# Side-chain swaps in a nanobody designed against a Bacteroidales acyl carrier protein

The target is an acyl carrier protein from Bacteroidales.

Target sequence: MEFDEIKAIAFMRANSGIDTTAYDDDQLLNIIDIIWDFYEENGLLDIDADEEMDDEEDILDDLVAYATRMLKKDKQAKVDSLHIKPLIEAEIAYEQTLEPS

Starting nanobody sequence, numbered sequentially: QVQLQESGGGSVQAGGSLRLSCVASGSIGYIHRMDWYRQAPGKQRELVAGITRSGITKYGDFVKGRFTISRDNAKNTVYLQMDSLKPEDTAVYYCAALELIYGRSLYEYWGHGTQVTVSS

In silico complex, binder last:
């Protein structure tokens, strides 16, 4: 299954556990963009069959910290800091639905 | 499939400027990064510049501030503004796009290239 940002946004709205009606699709897409920038910066792209992520929780904390910094730099982002982690978790959960069984 | 079409190449005198464009079309998913590469005859293809969807940029060392990459996500277009051109910049310039699939893997698509010729 290929990554589809429209489906990713819909999944984040349905599965983050927060009320996302305050956020337009561009705000959620910005979070997606930040996640994939983090993956590139940390050498996590193109690591497929050999990826040994010791702990999703360890990467998640660093990713949330990174996203918090990037979203604070963007005055237009206007994302509640308490929503950043659940939105990221929902995006990661979408990624997991794309893996072959 | 993603199709890439470069434009804006041509001939200029040393010290001149050119602006390249590359438009992505077709069945476009999420394109994480768009890059410009170049290849002169008898040389290996080398990275000129790259830009992520969020606007993070990188440049080849030879650029030294002379080129600027930019991206319009709504138009699926990447640009390369090339200033202070030198004869050494003569090459075919290729657009590349890195599209996400699954498992954090990327597909790399290539354009056909556009010729840039810089006369002394």
């Amino acid at each position: 299954m290929e990554f589809d940002e429209i489906k990713a946004i819909a999944f984040m709205r349905a599965n983050s556990g927060i009320d996302t009606t305050a956020y337009d699709d561009d705000q959620l897409l910005n979070i997606i963009d930040i996640i994939w920038d983090f993956y590139e910066e940390n050498g996590l792209l193109d690591i497929d069959a050999d990826e040994e992520m010791d702990d999703e929780e360890d990467i998640l904390d660093d990713l949330v910290a990174y996203a918090t910094r990037m979203l604070k730099k963007d005055k237009q982002a206007k994302v509640d800091s308490l929503h950043i982690k659940p939105l990221i978790e929902a995006e990661i959960a979408y990624e997991q639905t794309l893996e072959p069984s | 499939q993603v199709q890439l079409q470069e434009s804006g190449g041509g001939s200029v005198q040393a010290g001149g400027s050119l602006r390249l464009s590359c438009v992505a079309s077709g069945s476009i998913g999420y394109i994480h990064r768009m890059d410009w590469y170049r290849q002169a005859p008898g040389k290996q293809r080398e990275l000129v510049a790259g830009i992520t969807r969020s606007g993070i940029t990188k440049y080849g060392d030879f650029v030294k501030g002379r080129f600027t990459i930019s991206r319009d996500n709504a138009k699926n277009t990447v640009y390369l503004q090339m200033d202070s051109l030198k004869p050494e910049d003569t090459a075919v310039y290729y657009c590349a796009a890195l599209e996400l699939i699954y498992g954090r893997s990327l597909y790399e698509y290539w354009g056909h290239g556009t010729q840039v010729t810089v006369s002394s």

All structures and effects described here are computed predictions, not experimental measurements.

1. The first mutant carries H32Y in CDR1 and S105G in CDR3. In the starting design, which serves as the parent, H32 lies against target W36 and hydrogen-bonds to target E40, while S105 only grazes target D46. The pair is predicted to diminish binding sharply. Y32 adds contacts with target D37 and L45, but binder Y30 loses its contact with target W36, and binder I101 its backbone hydrogen bond to target F3. These losses may outweigh the local gains. G105 remains marginal to the interface.

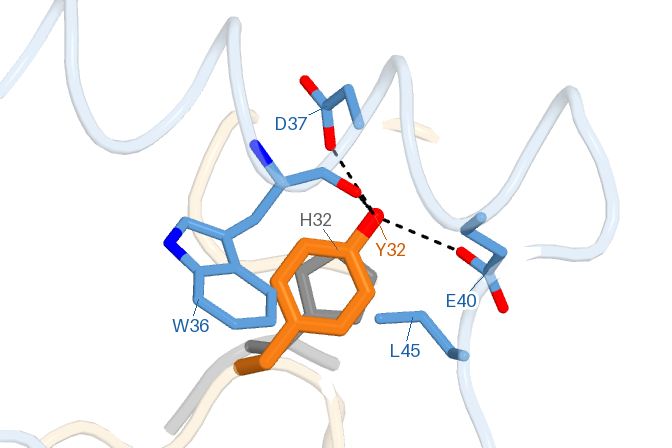
H32Y beside target W36, D37, E40 and L45, with the old side chain gray, the new one orange and target residues blue. Dashes in these pictures mark polar contacts in a single prediction; the text follows the consensus of the predictions, so the two can differ.

2. R53T in CDR2 is combined with I101T in CDR3. R53 forms a salt bridge with target D33, and I101 pairs backbone to backbone with target F3. This mutant is a far poorer predicted binder. It cannot be placed reliably on the target, so its contacts are unknown. Loss of the charge facing target D33 may contribute, but the two swaps cannot be separated.

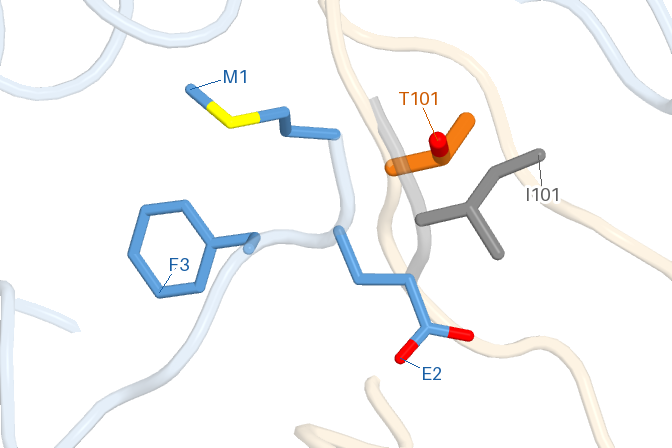
I101T with target M1, E2 and F3.

3. H32Y is made alone, replacing the histidine that contacts target W36 and E40. The predicted effect is strongly negative. Y32 touches target W36, D37, E40 and L45 and hydrogen-bonds to both acids, yet binder Y30 again loses target W36. The swap is thus unfavorable in this parent even without S105G, possibly because the larger ring disturbs how its neighbors fit around the tryptophan.

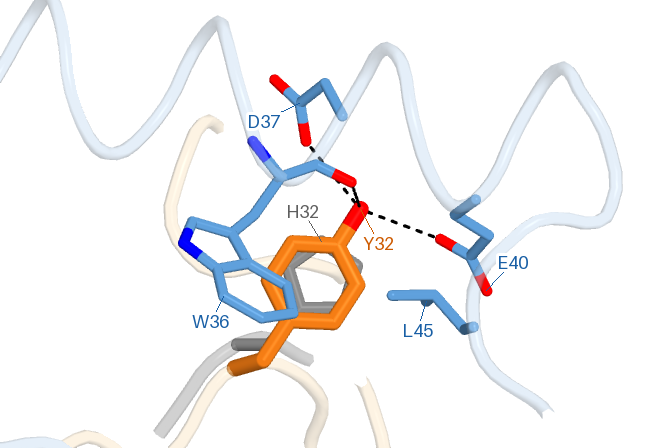
H32Y among target W36, D37, E40 and L45.

4. I56T changes a CDR2 isoleucine that rests against target D37. The mutant is expected to be a weaker binder. T56 trades that packing for a hydrogen bond to the same aspartate. A polar bond must compete with water, and here it may be worth less than the contact supplied by the larger, nonpolar side chain.

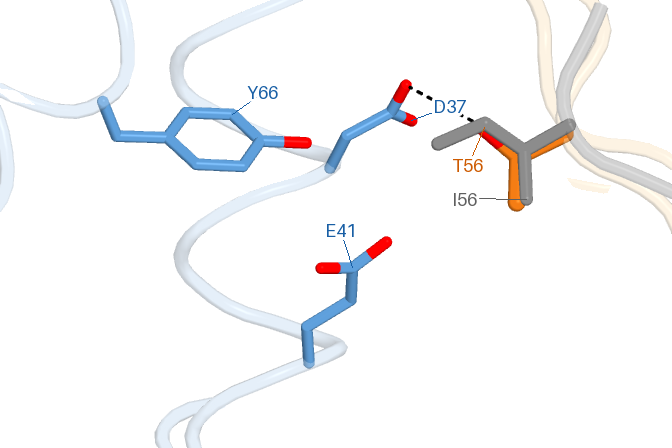
I56T near target D37, E41 and Y66.

5. I56R puts a positive charge in place of the same isoleucine beside target D37. Predicted binding is greatly diminished, and no dependable model of the complex emerges. Although arginine complements an acidic surface in principle, its length or the cost of removing water from it may be a poor match for this position.

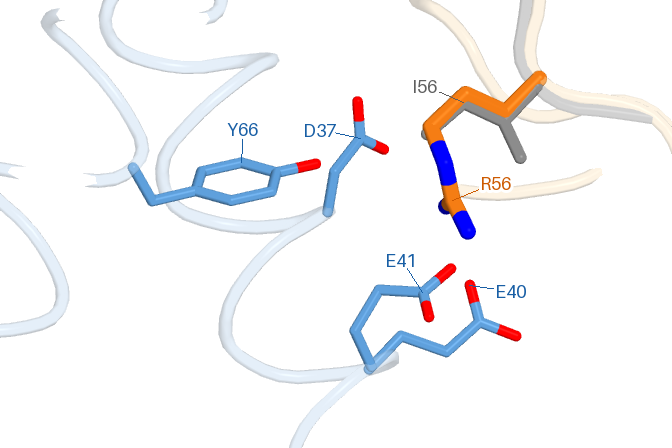
I56R laid onto the parent's pose, with target D37, E40, E41 and Y66.

6. Two CDR3 swaps, L100A and R104K, are made together. L100 contacts target F3 and W36. R104 lies against target W36, Y39 and M53, hydrogen-bonds to target Y39 and the D46 backbone, and forms a salt bridge with target E95. The mutant is a far better predicted binder and becomes the parent. A100 keeps both aromatic partners, while K104 contacts target Y39, L44 and L45, retains the backbone bond and pairs with target E56. Binder K58 also gains a salt bridge to target E40, and binder L106 reaches target W36. Less bulk at position 100 may let the loop settle more closely, although this mutant alone cannot assign the gain to either swap.

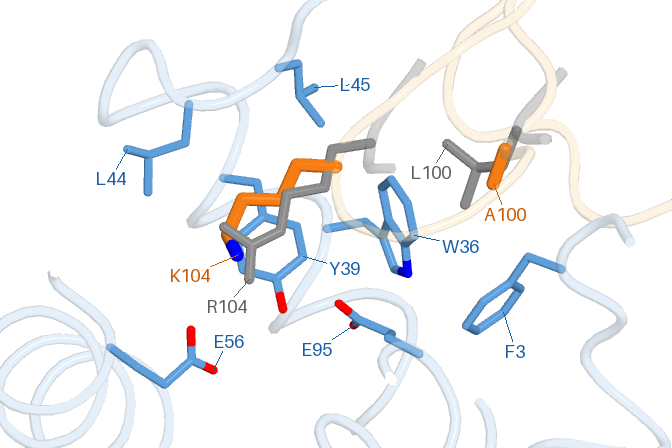
R104K and L100A with target F3, W36, Y39, L44, L45, E56 and E95.

7. R33H in CDR1 accompanies S54D in CDR2. In the parent, R33 forms a salt bridge with target E40, and S54 hydrogen-bonds to target D37. The predicted effect is negative and large. With no trustworthy structure, the explanation rests on chemistry: histidine is mostly uncharged and aspartate would face another carboxylate, so either swap could spoil the match to this acidic helix.

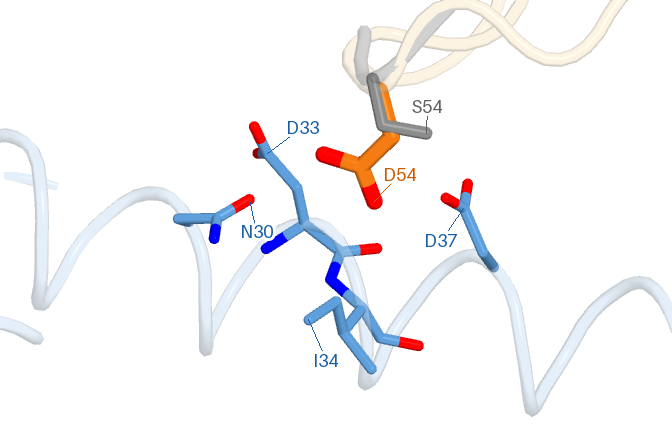
S54D laid onto the parent's pose, with target N30, D33, I34 and D37.

8. Y30R and H32Y both alter CDR1. Y30 sits among target F3, E5, I32 and W36 and hydrogen-bonds to target D33; H32 touches target W36 and D37 and bonds to target E40. A weaker binder is expected. R30 forms salt bridges with target E5 and D33 but lacks the contact with target W36, while Y32 extends to target L45. Binder T52 loses its bond to target D37, and binder R33 and R53 lose packing. The new charge pairs may not compensate for removing an aromatic ring from a partly nonpolar site.

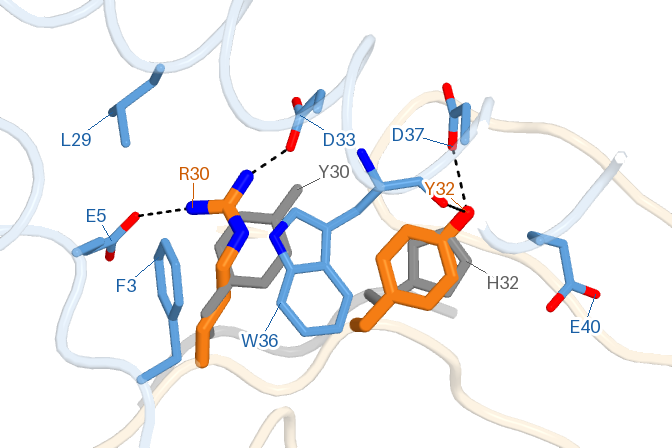
Y30R and H32Y with target F3, E5, L29, D33, W36, D37 and E40.

9. Y30R is next paired with S54A. The swaps replace the ring lying against target F3, I32 and W36 and the hydroxyl bonded to target D37. Together they are predicted to diminish binding severely, and the mutant's position on the target is uncertain. Alanine cannot make the serine's side-chain hydrogen bond, which plausibly compounds the loss of the tyrosine.

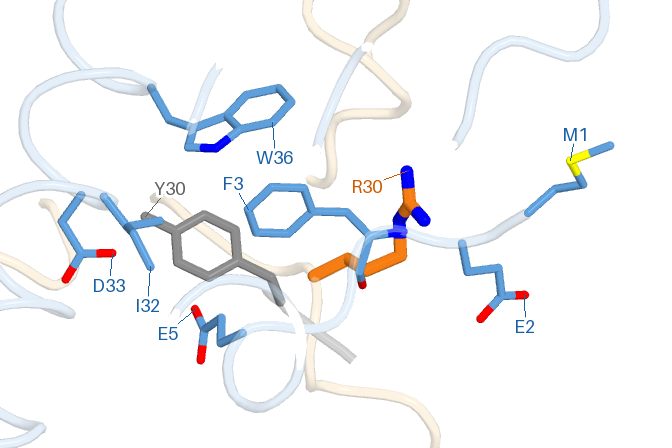
Y30R with target M1, E2, F3, E5, I32, D33 and W36.

10. This mutant combines R53I with L106F in CDR3. R53 touches target L29 and forms a salt bridge with target D33, and L106 lies against target W36 and L45. The result is a much poorer predicted binder. I53 still touches target D33 but offers it no polar partner. F106 contacts target L45, D46 and I47 and leaves target W36. Hydrogen bonds from binder H32 to target E40 and from binder K104 to target D46 also disappear. Either the lost salt bridge or the bulkier ring could be responsible.

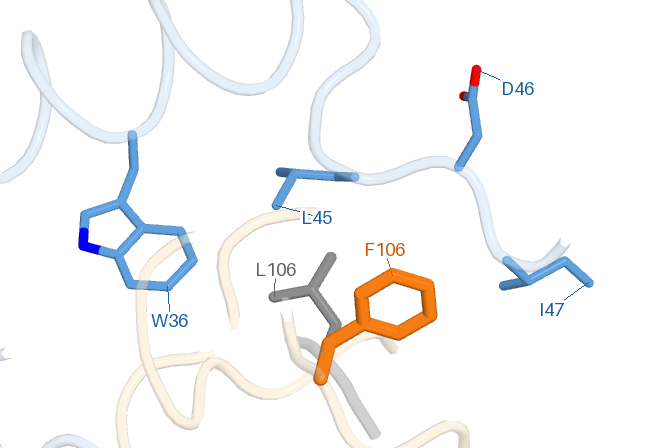
L106F beside target W36, L45, D46 and I47.

11. I101V shortens a residue that touches target E2 and shares a backbone hydrogen bond with target F3. Predicted binding is essentially unchanged, and the parent is retained. V101 still touches target E2, and the bond to target F3 passes to binder A100. Binder Y102 gains a backbone bond to target M1, while binder K58 loses its salt bridge. This stretch appears to rely largely on its backbone, which would explain why one carbon fewer matters little.

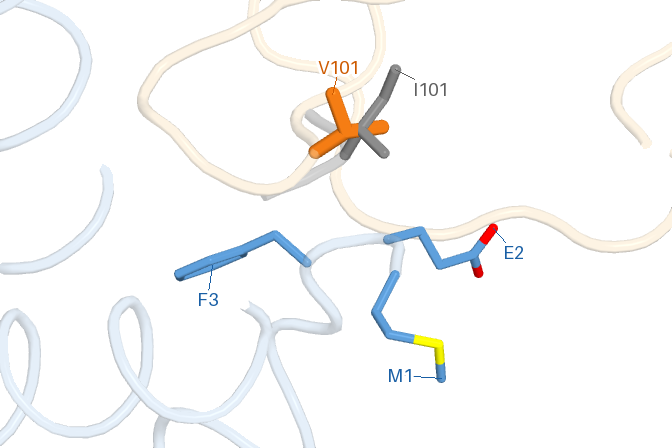
I101V alongside target M1, E2 and F3.

12. Y102R and L106F are introduced in CDR3. Y102 rests on target L98, E99 and P100, and L106 on target W36 and L45. The mutant is expected to be a far weaker binder. R102 loses target E99, and F106 again leaves target W36 for D46 and I47, this time with a backbone bond to target D46. The repeated shift suggests that phenylalanine fits less well than leucine, but removal of the tyrosine may matter as much.

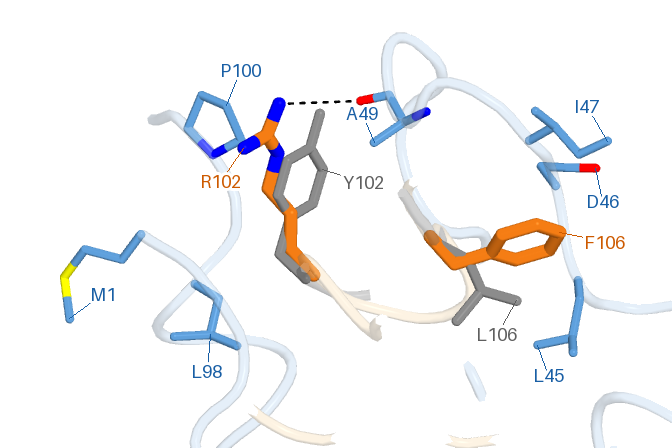
Y102R and L106F with target M1, L45, D46, I47, L98 and P100.

13. A100K replaces the alanine that contacts target F3 and W36. This single swap has a strongly negative predicted effect. K100 touches the same two rings, and only the contact of binder I101 with target E2 is lost, so the contacts scarcely explain the size of the drop. A long, charged side chain is probably costly to accommodate against this aromatic patch.

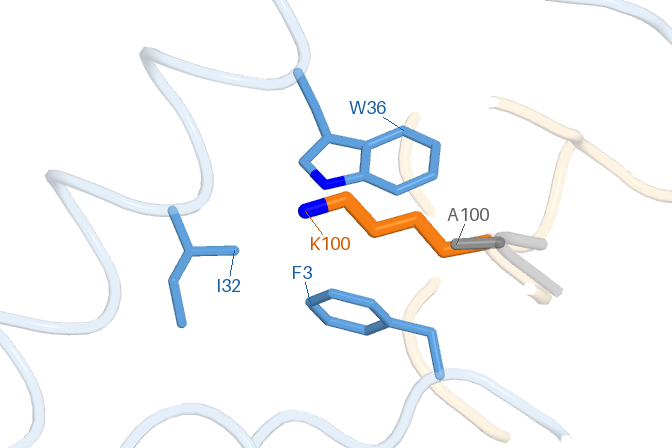
A100K with target F3, I32 and W36.

14. R33Y and S54G replace, respectively, a salt-bridge partner of target E40 and a hydrogen-bond partner of target D37. Binding is predicted to be greatly diminished, and the complex cannot be modelled with confidence. As in mutant 7, both positions change at once, suggesting that at least one of these polar contacts is important.

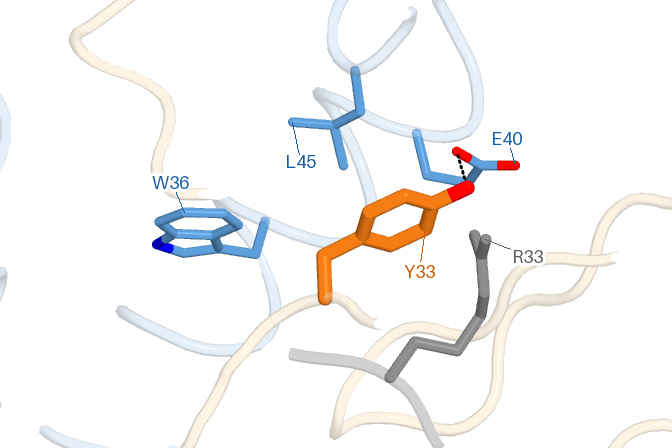
R33Y near target W36, E40 and L45.

15. T52N and I56Y alter two CDR2 residues that meet target D37, T52 through a hydrogen bond and I56 through packing. This is a far poorer predicted binder than the parent. N52 bonds to target D37 and E40, and Y56 still touches target D37. Binder K58 loses its salt bridge to target E40, but binder R53 gains one to target E5. The contacts give no clear explanation, although the result agrees with the other replacements of I56.

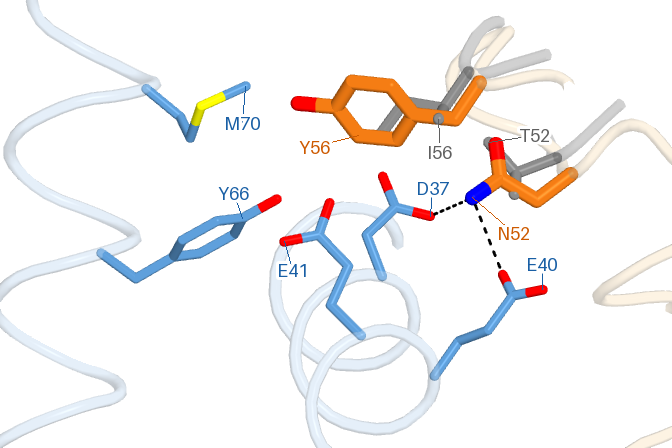
I56Y and T52N with target D37, E40, E41, Y66 and M70.

16. K104R restores the original arginine. In the parent, K104 contacts target Y39, L44 and L45, bonds to the backbone of target D46 and pairs with target E56. The swap is predicted to boost binding, and the mutant becomes the parent. R104 recovers the hydrogen bond to target Y39, the contact with target M53 and the salt bridge to target E95, probably through its longer reach and broader charged group. Backbone bonds form from binder Y30 and A100 to target F3, replacing that of binder I101, and from binder Y102 to target M1. This design differs from the start only by L100A, which isolates that swap as the source of the gain in mutant 6.

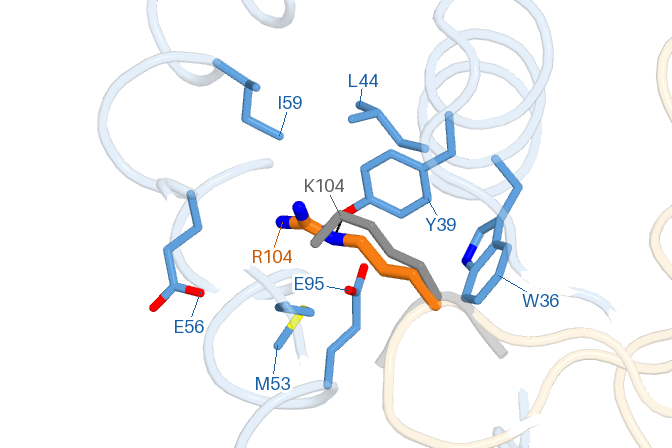
K104R with target W36, Y39, L44, M53, E56, I59 and E95.

17. H32Y is combined with R53H. H32 touches target W36 and D37 and bonds to target E40; R53 touches target L29 and forms a salt bridge with target D33. The mutant is expected to be a stronger binder, and both swaps are kept. Y32 hydrogen-bonds to target D37, E40 and the W36 backbone and reaches target L45. H53 keeps the arginine's packing and hydrogen-bonds to target D33. Binder S54 gains contact with that aspartate, while binder T52 loses its bond to target D37. Unlike in mutants 1 and 3, binder Y30 stays against target W36. The smaller residue at 100 or 53 may leave room for both tyrosines, but R53H is never tested alone, so the credit cannot be divided.

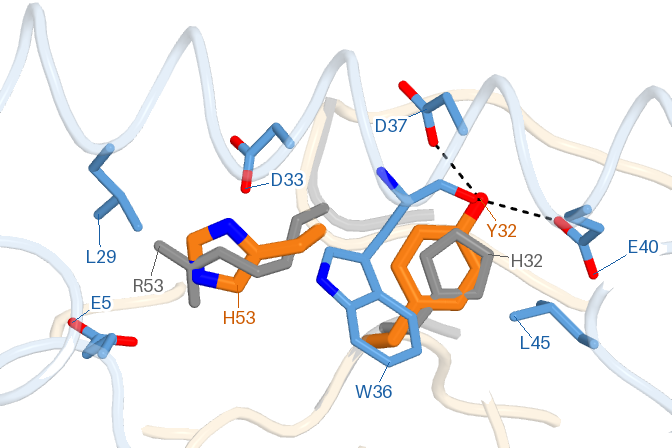
H32Y and R53H with target E5, L29, D33, W36, D37, E40 and L45.

Mutant 17 is the best design overall. It carries H32Y, R53H and L100A, has a confidently modelled interface and is a far better predicted binder than the starting nanobody.

Final sequence: QVQLQESGGGSVQAGGSLRLSCVASGSIGYIYRMDWYRQAPGKQRELVAGITHSGITKYGDFVKGRFTISRDNAKNTVYLQMDSLKPEDTAVYYCAALEAIYGRSLYEYWGHGTQVTVSS

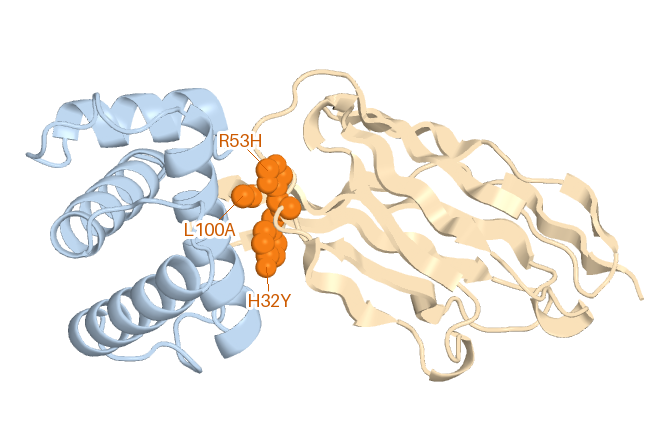
The whole final complex, with the target pale blue, the binder pale orange and side chains that differ from the start as orange spheres.

The predictions favor a binder that fits closely around target F3 and W36. The clearest preference is for a small residue at binder position 100, where alanine outperforms leucine and lysine. The best designs also keep binder Y30 and L106 against target W36 and binder Y102 against the target's C-terminal end, although the evidence for these comes from paired swaps. Tyrosine at binder position 32 depends on context, accompanying a gain only when binder Y30 keeps its hold on target W36.

Along the target's acidic D33, D37 and E40, the predictions favor polar partners on the binder: R33, S54, and histidine or arginine at 53, with isoleucine alongside at 56. Binder position 104 prefers arginine to lysine for reaching target Y39 and E95, while position 101 accepts isoleucine or valine. Swaps to avoid are those that add bulk at 100, remove polar partners from the acidic helix, or introduce positive charge merely because the target is acidic. Extra contacts at one residue do not ensure better predicted binding, particularly when its neighbors lose theirs.